Designing a helical minibinder against a Bacillota 4Fe-4S Mo/W bis-MGD-type domain-containing protein

A surface that mixes exposed leucines and prolines with arginines poses a double problem: a binder must cover the nonpolar groups while leaving the charges paired or solvated. The target, a 4Fe-4S Mo/W bis-MGD-type domain-containing protein from Bacillota, presents such a surface to a 67-residue minibinder. All structures and binding outcomes described here are computed predictions, not measurements.

Target sequence: MQSRELTCIVCPMGCRVRVDFEGDGLAVSGNQCARGEKYCRQEVTRPVRVVTSLAAVSGARLPLCPVKTSVAVPKDRVEDVLREIRALRVAAPIQIGDVLIEDVAGTGADVVATANR

Starting binder: DKIVELLFQMDDEFNRAVMAGGSVRELEAIRDKFYQKIKAVAKSPRPLEDAREIAEEAFPLDVAQLQ

Predicted starting complex, target first:
């Protein structure tokens, strides 16, 4: 029986969760909530992450704008996403929800502003 | 511009910690470390206050939003 142990990052508790691989199925234990179970199942099969970062801004009091991906992206694509965000140069004004990159790194996710500038 | 560089470094460390499954406590420690670095190079209170505003917008410690 193969198993993996993970720390759930859904909430501040940081539960240690065990995933056992049984044939084609998974058994999850140690989770404190259903969200922790769902997170751990996805993490061992197809890990995904919402990416958050900072984009450079011109024409605003604050020179950096927080951004995030509109949906979670595959974990192995996160570095590509971060690279495109770091290359951003955006002029103010920026409003929350503005799409700054469409289909970032070919992932199907957009990069959107999470604060006004 | 040192402060902007430090904020980008904090962003890099924050994202590495999230990818590694880091806890909220670890993320708080990263933020606190970079606030101290920014405080050490800031010549007045305003650049530190600006850096805090950016970091609180960018790195909320609600882990569910980091999924």
């Amino acid at each position: 029986m193969q198993s993996r142990e993970l720390t759930c990052i859904v909430c501040p508790m940081g539960c240690r969760v065990r995933v056992d691989f049984e044939g084609d199925g998974l058994a999850v234990s140690g989770n404190q909530c259903a969200r922790g179970e769902k997170y751990c199942r996805q993490e061992v099969t197809r890990p995904v992450r919402v990416v958050t970062s900072l984009a450079a801004v011109s024409g605003a009091r604050l020179p950096l704008c927080p951004v995030k991906t509109s949906v979670a992206v595959p974990k192995d694509r996160v570095e590509d996403v971060l690279r495109e965000i770091r290359a951003l140069r955006v002029a103010a004004p920026i409003q929350i929800g503005d799409v700054l990159i469409e289909d970032v790194a070919g992932t199907g996710a957009d990069v959107v502003a999470t604060a006004n500038r | 511009d040192k402060i902007v560089e430090l904020l980008f470094q904090m962003d890099d460390e924050f994202n590495r910690a999230v990818m590694a499954g880091g806890s909220v406590r670890e993320l708080e420690a990263i933020r606190d470390k970079f606030y101290q670095k920014i405080k050490a190079v800031a010549k007045s209170p305003r650049p530190l206050e600006d850096a805090r505003e950016i970091a609180e917008e960018a790195f909320p410690l609600d882990v569910a939003q980091l999924q």

On binder helix 1, V4, L7 and F8 gather around target L64, D11 and D12 pair with target R86, and N15 hydrogen-bonds to the backbone of target T52. On helix 3, I54 covers target leucines, D50 and E53 pair with target R61, and E57 with target R117. Each candidate is compared with the parent sequence, the best design so far. Residues belong to the binder unless marked as the target's.

What N15Y and V63L do is sharply reduce predicted binding. The tyrosine reaches target V78 and L82 but gives up the hydrogen bond to target T52. Position 63 makes no lasting contact before or after, so the lost bond is the likelier cause.

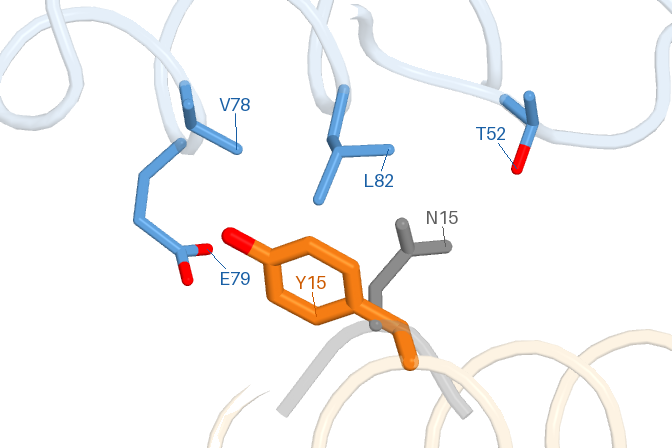
N15Y, with the old side chain gray, the new one orange, and target T52, V78, E79 and L82 blue. Each close-up shows one of several predicted models, with close polar atoms joined by dashes; only those that persist from model to model count as bonds in the text.

Grafting N15Q and M19Q onto the parent sequence leaves its modelled grip about the same, and neither is kept. Q15 preserves the bond to target T52, suggesting that either amide serves. Q19 still lies against target K75 and V78, though without the backbone hydrogen bond to that lysine.

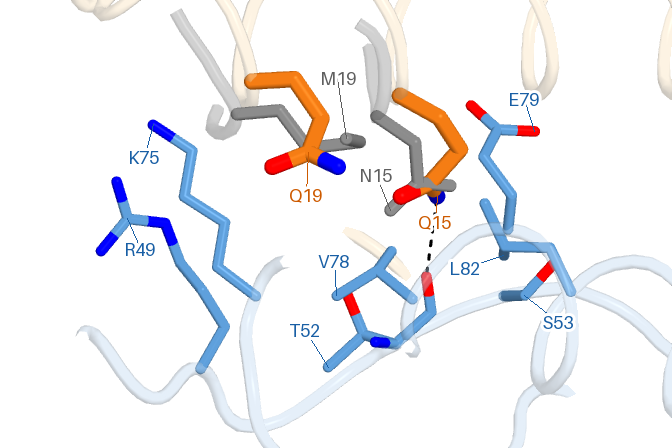
N15Q and M19Q near target T52, K75, V78 and L82.

With L7F, D12N and I54M, the candidate is a weaker predicted binder. N12 reduces a salt bridge with target R86 to a hydrogen bond. F7 gains target L54 while positions 8, 11 and 54 lose it, so both weaker charge pairing and disturbed packing may contribute.

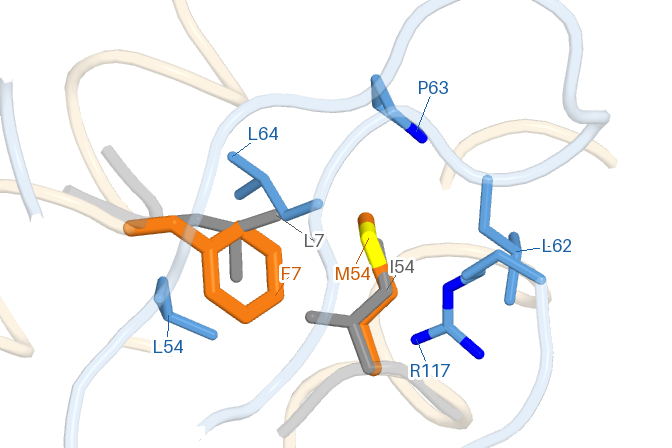
L7F and I54M beside target L54, L62, P63 and L64.

For M19W with D50F, the computed verdict is worse binding. W19 adds contact with target R49, while F50 rests against target R61 and L62 without the former salt bridge. The added aromatic surface apparently does not repay that loss.

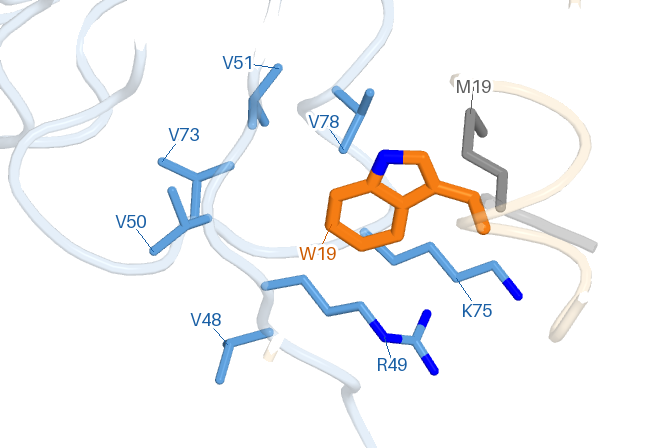
M19W among target R49, K75 and V78.

The effect of D50N and E57W is a large boost in predicted binding, and this candidate becomes the parent sequence. N50 keeps target L62 but gives up its salt bridge. W57 abandons target R117 to lie on target P66 and T114, and the backbone of A58 gains a hydrogen bond to target T52. An indole against proline plausibly helps, although neither substitution is tested alone.

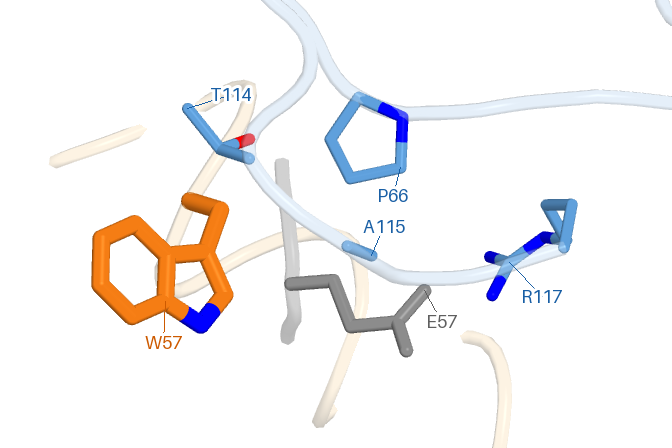
E57W with target P66, T114, A115 and R117.

Introducing W57E, D62N and Q65E greatly loosens the modelled grip. E57 recovers the salt bridge to target R117, but the pose shifts, and the tryptophan packing and the A58 hydrogen bond disappear. Neither N62 nor E65 holds a stable contact, leaving their roles unclear.

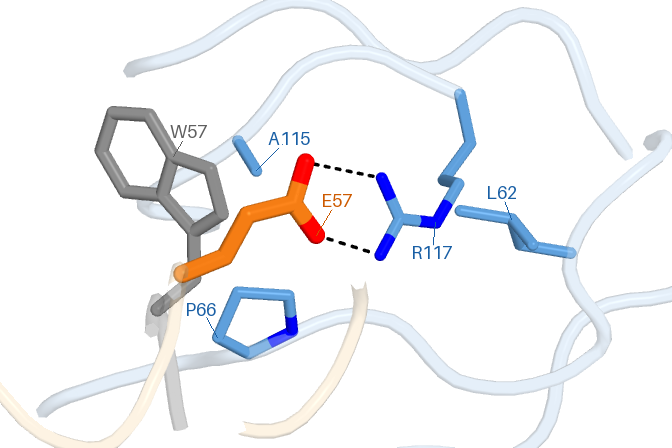
W57E near target P66 and R117, with the old binder overlaid on the new pose.

The candidate carrying D12E and P60L is predicted to bind more weakly than the parent sequence. The binder shifts, positions 11 and 12 both lose their salt bridges to target R86, and L60 loses the proline's contact with target T52. Retaining the charge at position 12 seems insufficient when its reach changes.

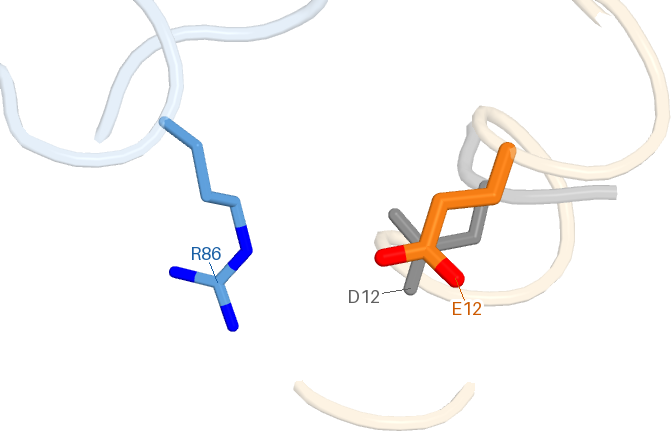
D12E beside target R86.

For P45A, W57E and D62N, the computed verdict is improved binding, and all are carried forward. In a shifted pose, E57 pairs with target R117 while touching target P66, and N62 hydrogen-bonds to target T52. Position 45 stays off the interface. This candidate differs from the earlier one containing W57E only in having A45 and retaining Q65, so an indirect benefit of alanine, a cost of glutamate at 65, or both may explain the contrast.

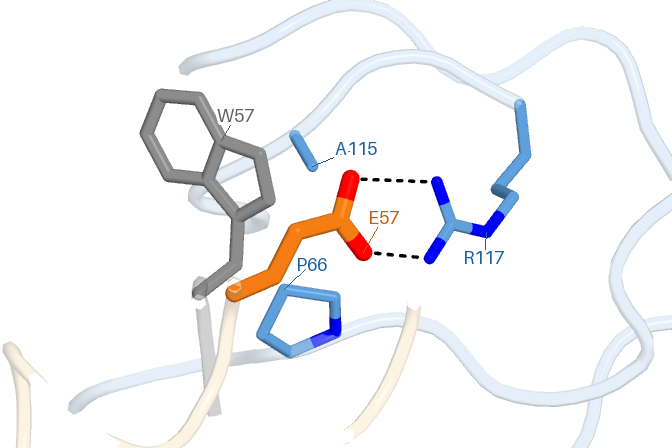
W57E near target P66, A115 and R117, with the old binder overlaid on the new pose.

Together, E53I, E57Y and Q65W greatly reduce predicted binding. The salt bridges to target R61 and R117 vanish as the pose moves, although Y57 still meets target P66. W65 also loses the glutamine's contacts with target V50 and T52.

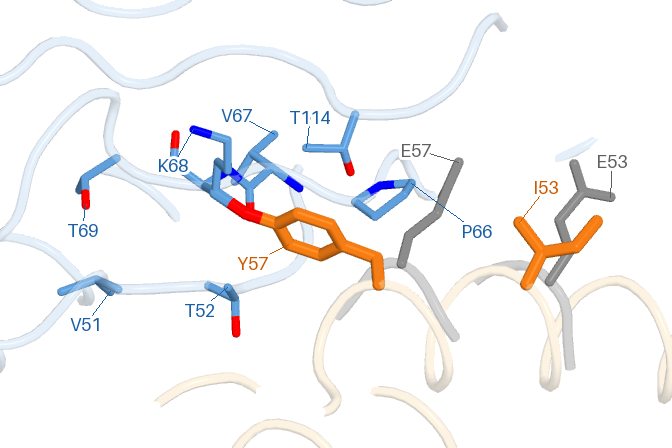
E53I and E57Y near target T52, P66 and T114, with the old binder overlaid on the new pose.

Placing N15L and Q65L in the parent sequence severely weakens its expected grip. L65 preserves the contacts with target V50 and T52, whereas L15 touches target L82 but cannot hydrogen-bond through its side chain. This again points to the amide at position 15.

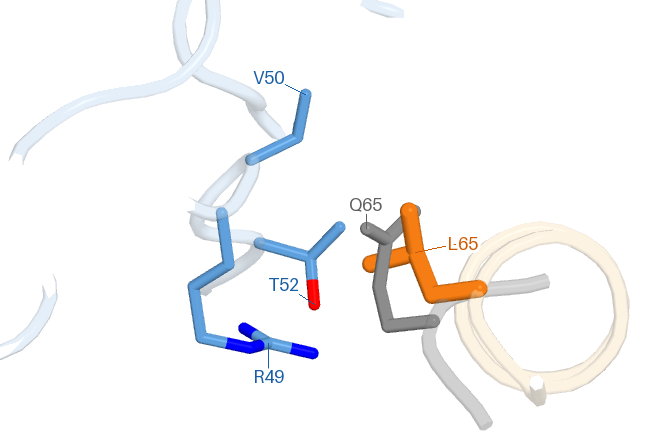
Q65L beside target R49, V50 and T52.

With F8Y, L61W and Q65W, the candidate is a far weaker predicted binder. In an altered pose, Y8 loses target L54, W61 leaves target T52 and T114, and W65 only grazes target T52. The hydroxyl may suit the leucine patch poorly, or the indoles may be too bulky.

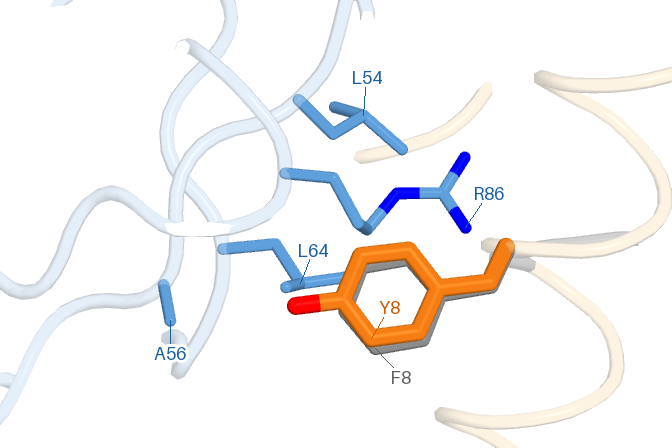
F8Y among target L54, L64 and R86, with the old binder overlaid on the new pose.

For N15S with L61F, the computed verdict is much worse binding. Serine appears too short to keep the bond to target T52, and F61 loses the leucine's contacts with target T52 and T114. Both helices thus slacken around the same threonine.

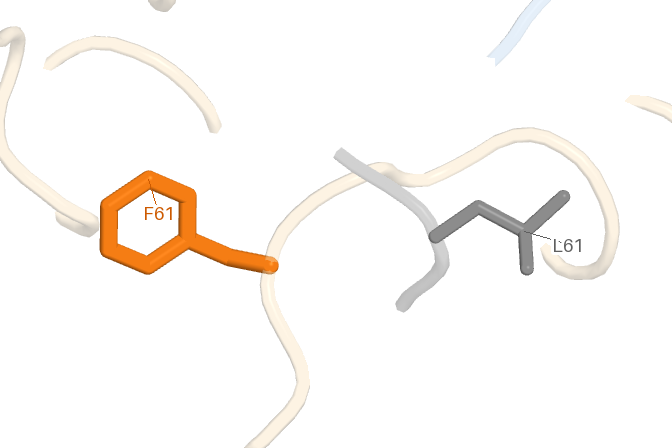
L61F, with the old binder overlaid on the new pose and no target residue near enough to draw.

What E53H and Q65D do is cut predicted binding steeply. H53 forfeits the salt bridge to target R61 and scarcely reaches target L62, while D65 leaves target V50 and T52. Like the earlier Q65E candidate, this hints that an acid suits position 65 poorly.

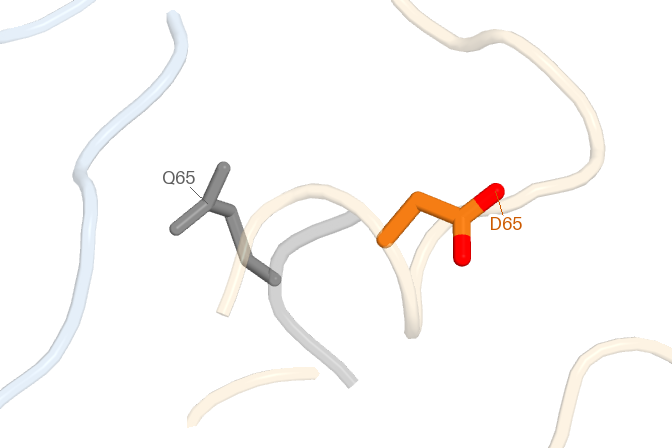
Q65D, with the old binder overlaid on the new pose and no target residue within drawing range.

Grafting D11E and E53D onto the parent sequence greatly loosens its modelled grip. The longer E11 stays against target S53 and L54 but loses target R86, and the shorter D53 only brushes target R61. Since charge is conserved, carboxylate placement probably matters.

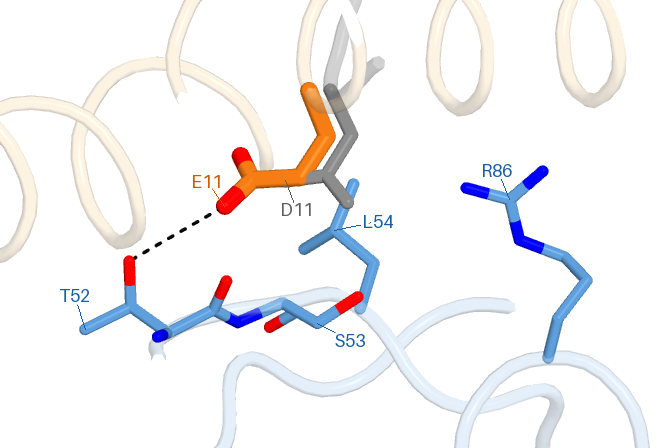
D11E with target T52, S53, L54 and R86.

The candidate with N50E and N62A is comparable in predicted binding, and the parent sequence is retained. E50 keeps target L62 but loses the hydrogen bond to target R61. A62 loses the bond to target T52, while Q65 gains one there, perhaps in compensation.

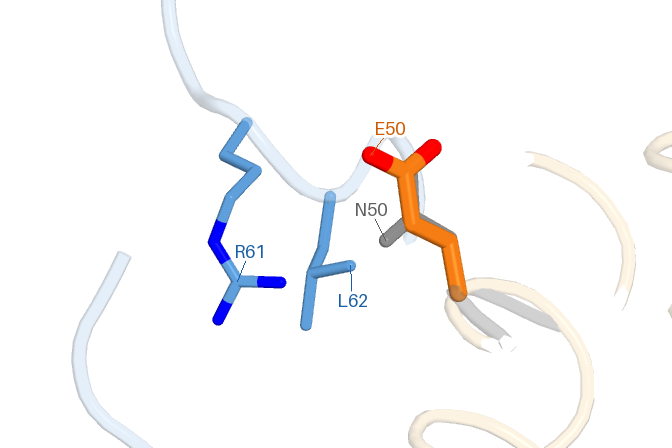
N50E beside target R61 and L62.

For E53N with E57F, the computed verdict is far poorer binding. F57 covers target P66 and A115, but the salt bridges to target R61 and R117 are gone. Because tryptophan at 57 accompanies an earlier gain, the loss of E53 is the more consistent explanation, though the backgrounds differ.

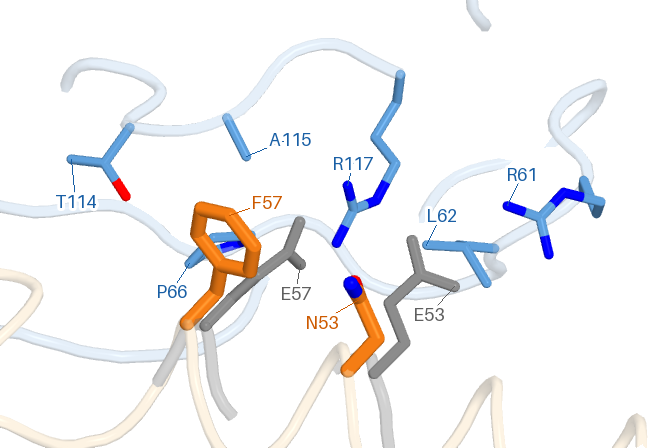
E53N and E57F near target R61, L62, P66, A115 and R117.

The best design overall carries P45A, D50N and D62N, with position 57 back at glutamate. It is predicted to bind far better than the starting binder, and its interface is modelled with confidence.

Final binder: DKIVELLFQMDDEFNRAVMAGGSVRELEAIRDKFYQKIKAVAKSARPLENAREIAEEAFPLNVAQLQ

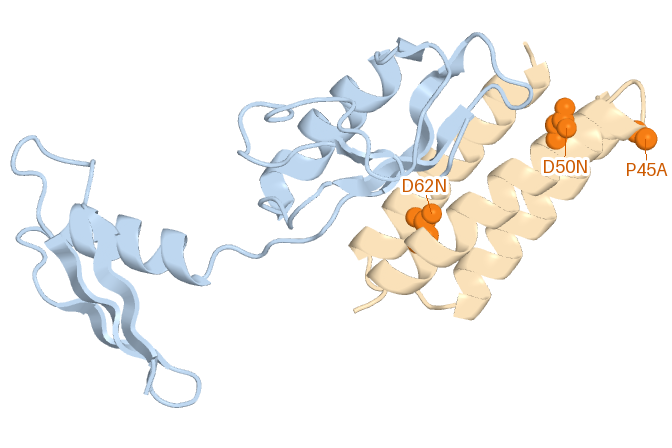
The final complex, with the target pale blue, the binder pale orange and side chains that differ from the start as orange spheres.

The predictions favor a nonpolar center, with V4, L7, F8 and I54 over the patch formed by target L54, L62, P63 and L64. Around it they favor acids of the appropriate length: D11 and D12 for target R86, and E53 for target R61. Position 57 can pair glutamate with target R117 or, in an earlier background, lay tryptophan on target P66. Target T52 appears to want an amide at position 15, with L61, N62 and Q65 nearby, while positions 19, 50 and 62 tolerate some variation. Although substitutions made together leave individual blame uncertain, the predictions argue against removing the amide at 15, replacing E53, lengthening the aspartates at 11 and 12, or placing aromatic rings at 61 and 65 or an acid at 65.